# Reshaping a nanobody against a Pedobacter acyl carrier protein

Target, an acyl carrier protein from Pedobacter: MEEHKFLINFSKQFDETDPELIKIDTNFRELDEWSSLTALSVMAMSDTEYGVNLTAEDLGKSSTLADIYRIIKGKL

Starting nanobody: EVQLVESGGGVVQPGGSLRLSCVASRIIVSESIMAWYRQTPGNQRDWLATIYPEGDALYADSVKGRFTVSRDNAKNTVYLQMNSLRPEDTALYYCRDSDYGYWGQGTLVTVSS

A model of the two together, with the target as the first chain:
Amino acid sequence: MEEHKFLINFSKQFDETDPELIKIDTNFRELDEWSSLTALSVMAMSDTEYGVNLTAEDLGKSSTLADIYRIIKGKL
Amino acid sequence: EVQLVESGGGVVQPGGSLRLSCVASRIIVSESIMAWYRQTPGNQRDWLATIYPEGDALYADSVKGRFTVSRDNAKNTVYLQMNSLRPEDTALYYCRDSDYGYWGQGTLVTVSS
Repeated sequence: MEEHKFLINFSKQFDETDPELIKIDTNFRELDEWSSLTALSVMAMSDTEYGVNLTAEDLGKSSTLADIYRIIKGKL
Repeated sequence: EVQLVESGGGVVQPGGSLRLSCVASRIIVSESIMAWYRQTPGNQRDWLATIYPEGDALYADSVKGRFTVSRDNAKNTVYLQMNSLRPEDTALYYCRDSDYGYWGQGTLVTVSS
């Protein structure tokens, strides 16, 4: 699982967020568009792209995209 | 120094089409993250589209389905194909190199009946 491809896949879950704002060290809750809907989209993306069940508990423990990346990578 | 030069702007009627060009110097567009933005007076620049070196493209929902970003690597040029234009698409359009953070001068698009 390549880091830059994960960042692109994460960026696809947003409607109006400039992907330039989405880096591996970005705190995703600081993104203006972050919401329960975008959280659901990210969990669905994890299943669709990686076959990994990313749970709401997993997101609750996470602050950065690096945290999410590590969780998904650990479940592969 | 890096130069990005936009062209192809003009006046079109609603429903019309335009293709914008961004010619780059001193960077290689095929190896760069390139993007399009637009700006109306008194407002911040709005992100529209990004094209990655591997060819993936992302679009803001406001332009998805109407705008297409592409490139011609031999000409070191990025394009924005704009279809089904609306009066609210009237703006100054900018090309950006996201890797180095450089901006072009902009090209004006006016959509008016």

The site comprised a helical face carrying target Lys5, Ile8 and Lys12, an acidic loop from Asp15 to Asp18, and the helical Pro19 and Glu20 just beyond. The nanobody's framework held the loop through Tyr37, Trp47, Asp61 and Ser62. CDR2 covered the helical face and target Pro19, while CDR3 reached target Glu20.

All structures and effects on binding described here came from prediction, and none from experiment. Residues are numbered sequentially along each chain, without an antibody scheme. Every change was made in the binder, on the best design so far, called the parent.

## Round 1: D56M + S98R

In CDR2, Asp56 formed a salt bridge with target Lys5; in CDR3, Ser98 hydrogen-bonded to target Glu20. The variant looked like a worse binder than the parent in the prediction.

The nanobody shifted, with Met56 against target Lys12 and Arg98 bonded to the backbone of target Pro19. Losing the Lys5 bridge and the backbone bond from binder Asp61 to target Asp15 probably outweighed the gains.

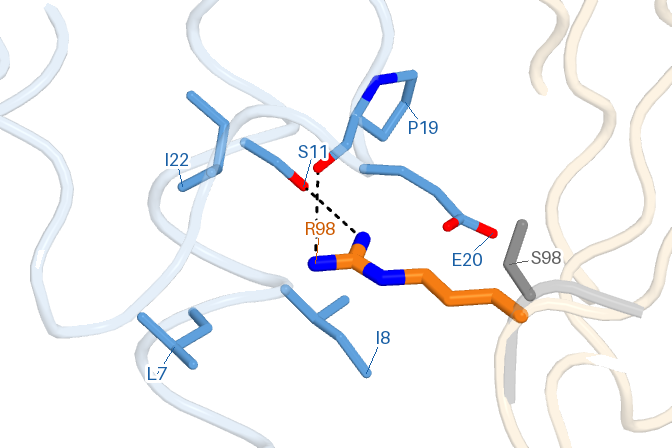
S98R near target Pro19 and Glu20, with the old binder superposed on the new pose, the old side chain gray, the new one orange and target residues blue. Here and below, any dashes link polar atoms that lie close in one sampled model; some don't hold up in repeat predictions, and the text doesn't count them.

## Round 2: Y52W + D56E + S98T

Tyr52 of CDR2 rested on target Ile8, while Asp56 and Ser98 held target Lys5 and Glu20. The binder bearing these larger relatives was predicted to engage less tightly.

Trp52 reached target Pro19 as well as Ile8, and Glu56 bridged both target lysines. However, Thr98 made no hydrogen bond, and binder Thr50 and Leu58 came off Pro19, so the added bulk may have disturbed the existing fit.

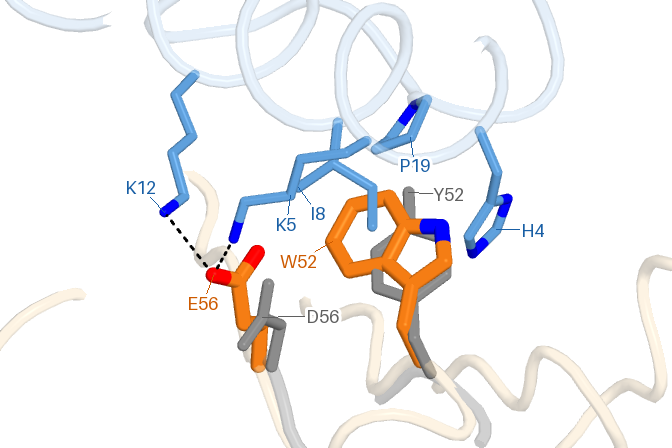
Y52W and D56E beside target Lys5, Ile8, Lys12 and Pro19.

## Round 3: T50S + Y52N + R96H

Thr50 and Tyr52 lay against target Pro19 and Ile8, and Arg96 of CDR3 paired with target Glu20. With these changes, the complex was expected to be far less stable.

No reliable binding mode emerged. Plausibly, the smaller CDR2 residues buried less nonpolar surface, and histidine, short and mostly neutral, could not replace arginine.

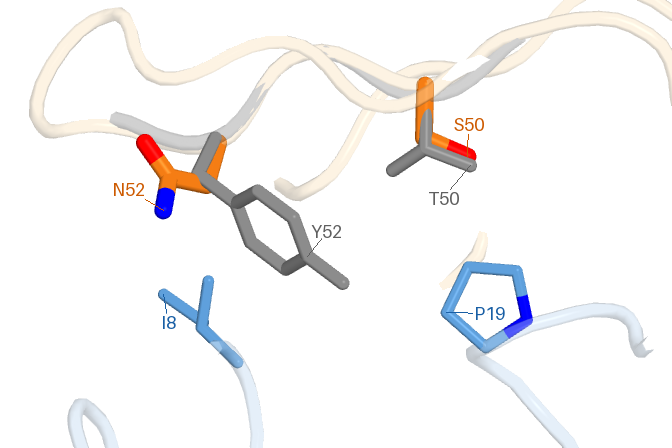
Y52N and T50S on the parent's pose, near target Ile8 and Pro19.

## Round 4: L58G + S98I

Leu58 of CDR2 sat against target Lys12 and Pro19, and Ser98 bonded to target Glu20. Predicted affinity fell sharply.

The variant could not be placed with confidence. Glycine removed a nonpolar side chain and isoleucine a hydroxyl, and either loss could have mattered.

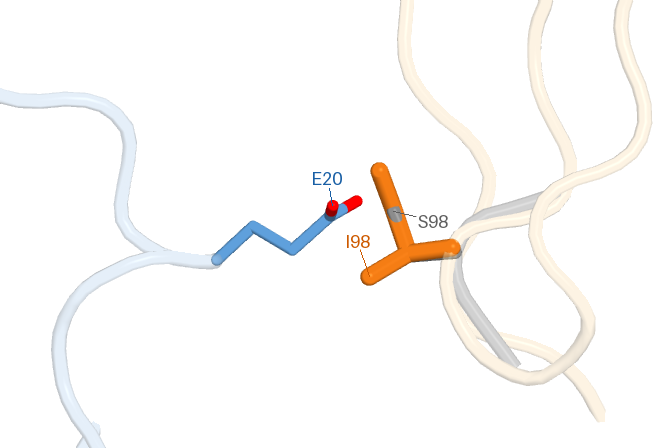
S98I on the parent's pose, beside target Glu20.

## Round 5: L58V + S98G

The same positions, facing target Lys12, Pro19 and Glu20, both received smaller residues. The modelled variant looked like a weaker binder.

Val58 kept leucine's partners, but Gly98 made no lasting contact and binder Thr50 left target Pro19. The missing bond to Glu20 was a likely contributor.

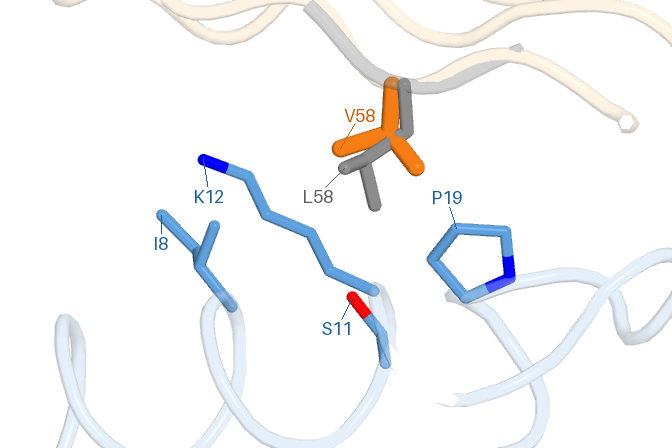
L58V among target Ile8, Ser11, Lys12 and Pro19.

## Round 6: Y52V + S98H

Tyr52 covered target Ile8, and Ser98 sat close against target Glu20. With valine and histidine there, the binder was predicted to engage far less tightly.

Its position was uncertain. Valine is nonpolar but may have lacked the ring's reach, and histidine may have crowded the glutamate.

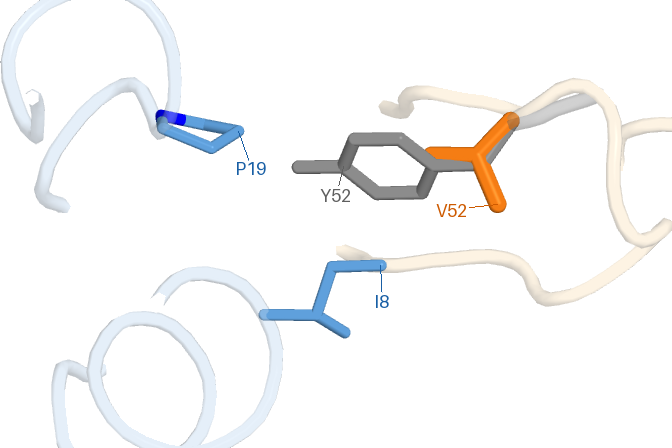
Y52V on the parent's pose, near target Ile8 and Pro19.

## Round 7: Y52S + D56Y + R96E

These changes replaced the partners of target Ile8, Lys5 and Glu20, respectively. The computed complex was much less stable.

There was no dependable structure to inspect, but neither original salt bridge could survive, and Glu96 would probably repel target Glu20.

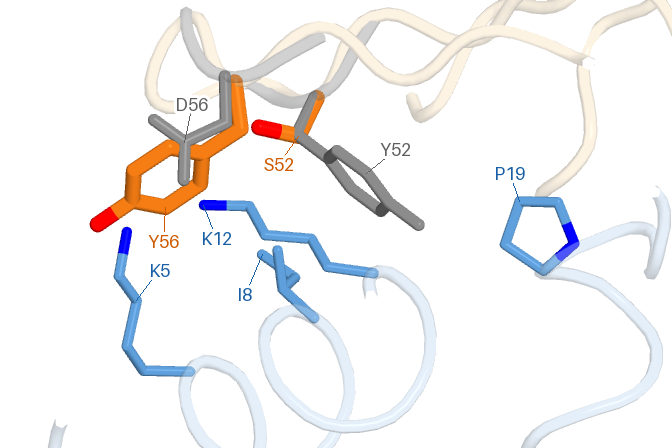
D56Y and Y52S on the parent's pose, near target Lys5, Ile8 and Lys12.

## Round 8: D56E + A57I

Asp56 paired with target Lys5, whereas its CDR2 neighbor Ala57 had no regular partner. Predicted affinity rose, and this variant became the parent.

The longer Glu56 lay across target Ile8 and bridged to Lys12. Binder Tyr37 gained a hydrogen bond to target Glu20 and Tyr52 reached target His4, although Thr50 and Ser98 lost some packing. Ile57 stayed out of steady contact; being β-branched, it may have supported the local strand. Neither change could be credited alone.

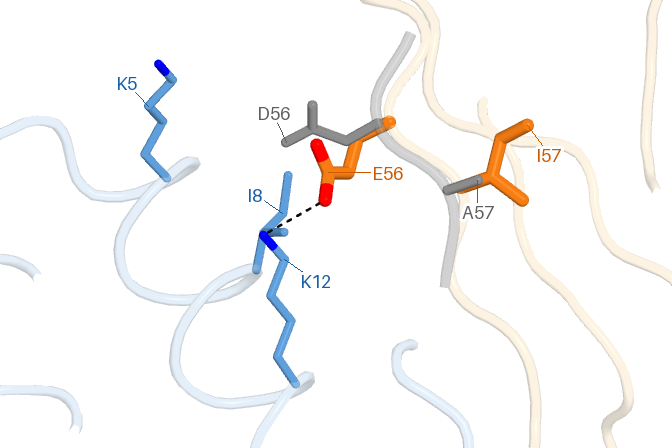
D56E and A57I with target Lys5, Ile8 and Lys12.

## Round 9: Y52L + L58F

Tyr52 now touched target His4 and Ile8, and Leu58 still met target Lys12 and Pro19. In the model, the variant looked like a much poorer binder.

It found no convincing orientation. Both positions remained hydrophobic, which suggested that shape mattered too.

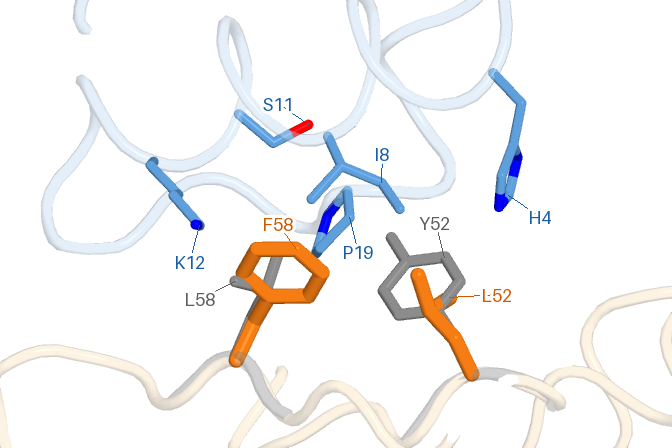
L58F and Y52L on the parent's pose, near target His4, Ile8, Lys12 and Pro19.

## Round 10: T50P + L58T

Thr50 only grazed target Pro19 in this parent, while Leu58 contacted both it and target Lys12. The binder bearing these changes was expected to hold far more loosely.

The docking was unresolved. Proline could have distorted the strand leading into CDR2, and threonine offered less nonpolar surface than leucine.

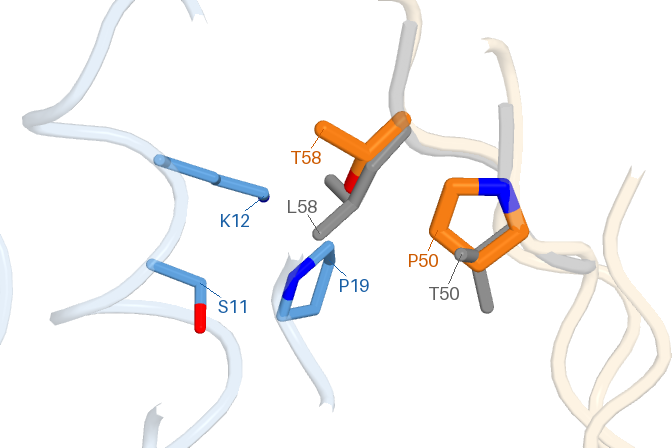
L58T and T50P on the parent's pose, near target Ser11, Lys12 and Pro19.

## Round 11: Y52R + S98A

Tyr52 leaned on target His4 and Ile8, and Ser98 retained its bond to target Glu20. With both replaced, the predicted complex was far less stable.

No trustworthy arrangement appeared. Arginine may have been unwelcome beside the target's lysines, and alanine had no hydroxyl to offer Glu20.

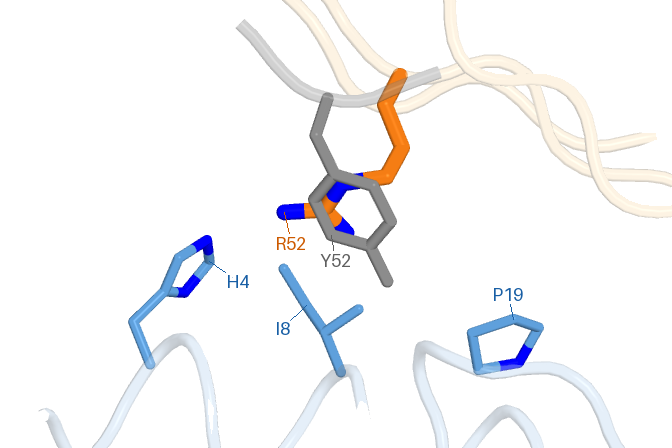
Y52R with target His4, Ile8 and Pro19.

## Round 12: Y52T + L58I + R96L

Tyr52 and Leu58 covered the target's helical face and Pro19, while Arg96 bridged to target Glu20. Computed affinity dropped steeply.

Without a settled pose, I would suspect the lost ring and charge before the conservative isoleucine.

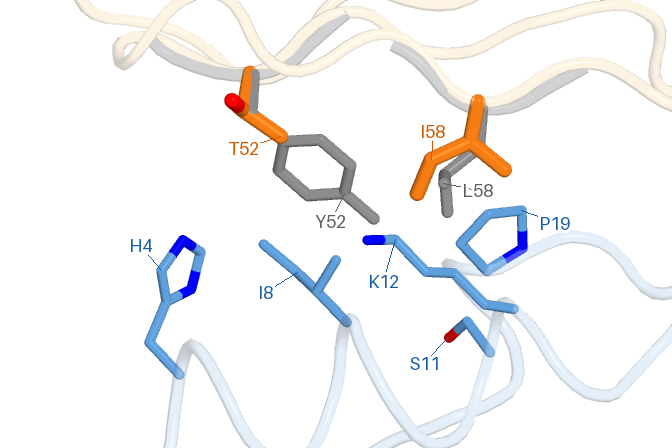
L58I and Y52T on the parent's pose, near target Ile8, Lys12 and Pro19.

## Round 13: I28T + E54S + E56D

Ile28 of CDR1 had no consistent contact. In CDR2, Glu54 hydrogen-bonded to target His4, and Glu56 met target Ile8 and Lys12. The variant looked like a better binder in the prediction and became the parent, keeping Ile57.

The restored Asp56 returned to target Lys5 while still touching Ile8. Binder Thr50 regained target Pro19, and Tyr52 left target His4. Neither Thr28 nor Ser54 engaged steadily, so the contacts did not clearly explain the gain.

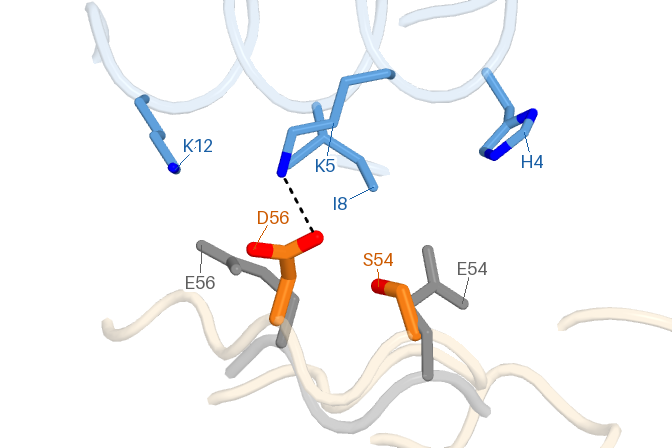
E56D and E54S with target His4, Lys5, Ile8 and Lys12.

## Round 14: T50V + D56S

Thr50 rested on target Pro19, and Asp56 engaged target Lys5 and Ile8. The binder carrying this pair was predicted to bind much less tightly.

Val50 preserved the proline contact, but Ser56 had no steady partner. That pointed to the lost carboxylate, although a cost from valine could not be excluded.

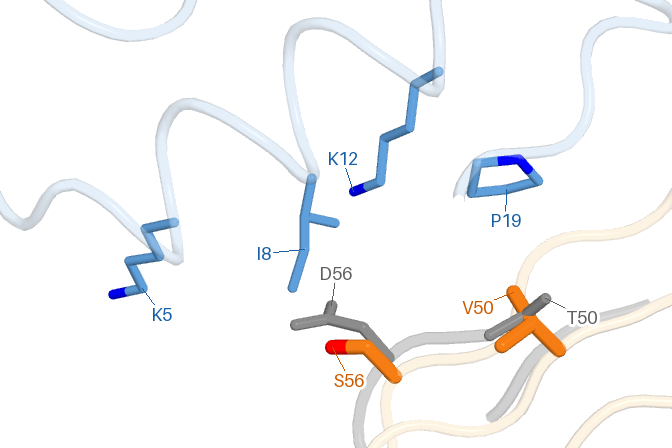
D56S and T50V with target Lys5, Ile8, Lys12 and Pro19.

## Round 15: L58D + S98Y

Leu58 lay against target Lys12 and Pro19, with Ser98 bonded to target Glu20. Once these changes were in, the complex was expected to be much less stable.

Its geometry remained uncertain. Aspartate might pair with lysine, but would put charge where leucine had supplied packing, and tyrosine was perhaps too large for serine's place.

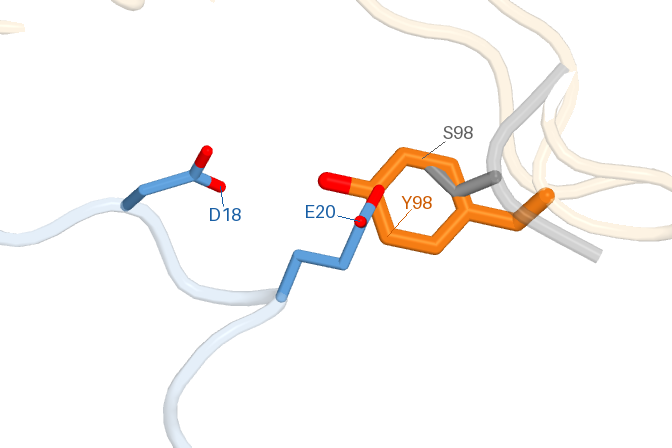
S98Y on the parent's pose, near target Asp18 and Glu20.

## Round 16: Y52G + D56N + L58M

Together, the original CDR2 residues covered target Lys5, Ile8, Lys12 and Pro19. Modelled affinity went far down.

No clear binding mode remained. Removing the ring and neutralizing the aspartate probably weakened the hold on the helix; methionine's share was unknown.

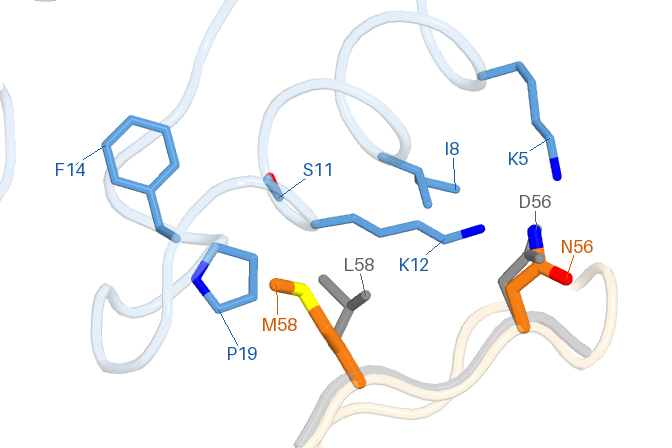
D56N and L58M on the parent's pose, near target Lys5, Ile8, Lys12 and Pro19.

## Round 17: S54T + L58I + Y59L

Within CDR2, Ser54 had no stable contact, Leu58 met target Lys12 and Pro19, and Tyr59 brushed target Asp15. The predicted binding looked neither better nor worse, so the parent stayed.

Ile58 kept leucine's contacts and added target Ser11, while Thr54 and Leu59 only skimmed the surface. Binder Asp56 gained a bridge to target Lys12 as Thr50 lost target Pro19, perhaps an even trade.

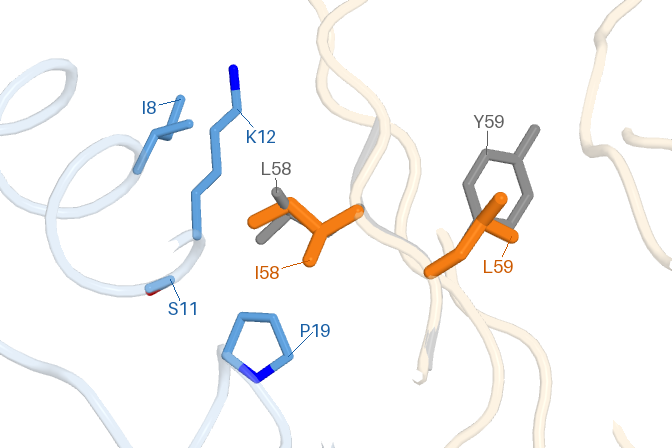
L58I and Y59L with target Ile8, Ser11, Lys12 and Pro19.

## Round 18: Y59F + R96L + S98N

Tyr59 lightly touched target Asp15, while Arg96 and Ser98 shared target Glu20. The binder bearing these changes was computed to engage far more weakly.

It could not be positioned reliably. Since position 59 had just tolerated leucine, disrupting the partners of Glu20 seemed the likelier cause.

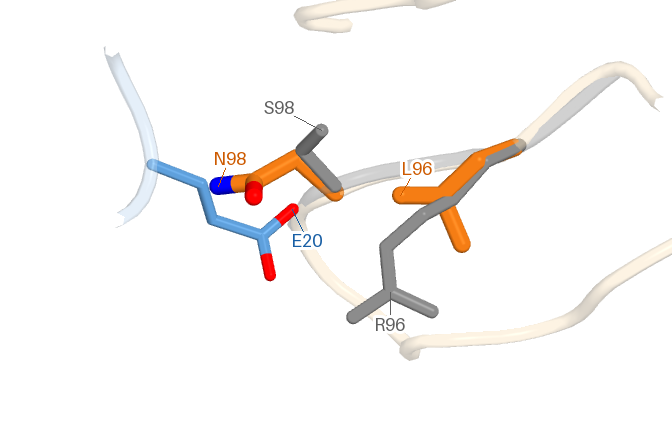
S98N and R96L on the parent's pose, beside target Glu20.

## Round 19: T50Q + S98I

Thr50 contacted target Pro19, and Ser98 offered its hydroxyl to target Glu20. With both enlarged, the modelled complex was far less stable.

No firm pose was found. Glutamine may have crowded the proline, and isoleucine's side chain could not hydrogen-bond to the glutamate.

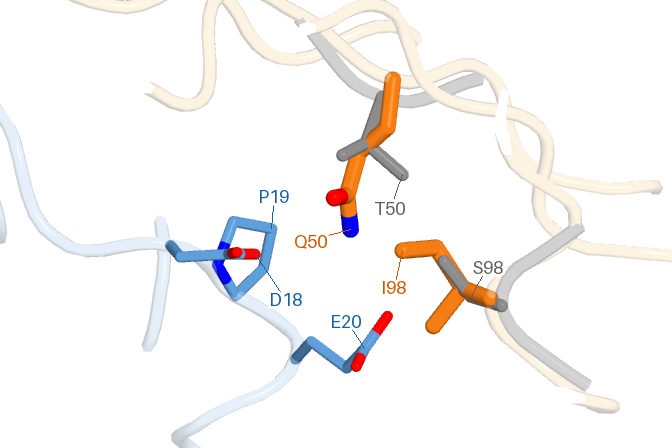
T50Q and S98I on the parent's pose, near target Asp18, Pro19 and Glu20.

## The final design: I28T + E54S + A57I

The best design came from round 13: EVQLVESGGGVVQPGGSLRLSCVASRITVSESIMAWYRQTPGNQRDWLATIYPSGDILYADSVKGRFTVSRDNAKNTVYLQMNSLRPEDTALYYCRDSDYGYWGQGTLVTVSS

It was predicted to bind far better than the start, with a confidently modelled interface. Yet none of its retained changes touched the target steadily, and the contacts were nearly the original ones. The benefit may have been indirect, perhaps through the conformation of CDR2, and no change was tested alone.

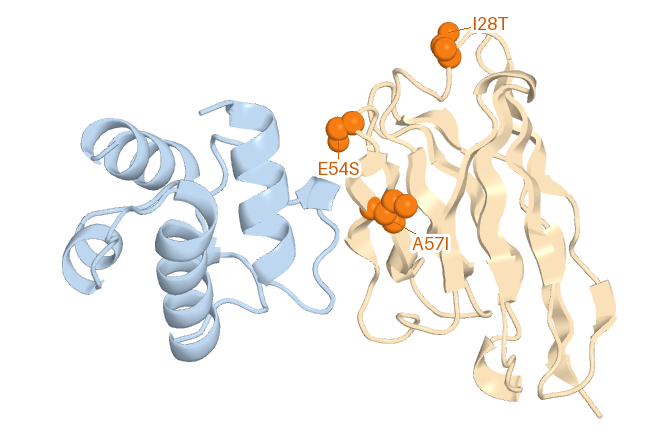
The final complex, with the target pale blue, the binder pale orange and the I28T, E54S and A57I side chains as orange spheres.

## What this target wants

The predictions favored keeping framework Tyr37, Trp47, Asp61 and Ser62 against the target's acidic loop, though these were never varied. In CDR2, they favored a compact threonine at 50 on target Pro19, tyrosine at 52 over target Ile8, an acid at 56 for target Lys5 or Lys12, and leucine or isoleucine at 58 against target Lys12 and Pro19. In CDR3, they favored Arg96 and the small hydroxyl of Ser98 around target Glu20.

They argued against removing the charge at binder position 56 or 96, or shrinking the nonpolar side chain at 58. Every variant replacing binder Thr50, Tyr52 or Ser98 also fared worse, though always alongside other changes. The predicted gains came from preserving this interface chemistry while varying positions at its margins.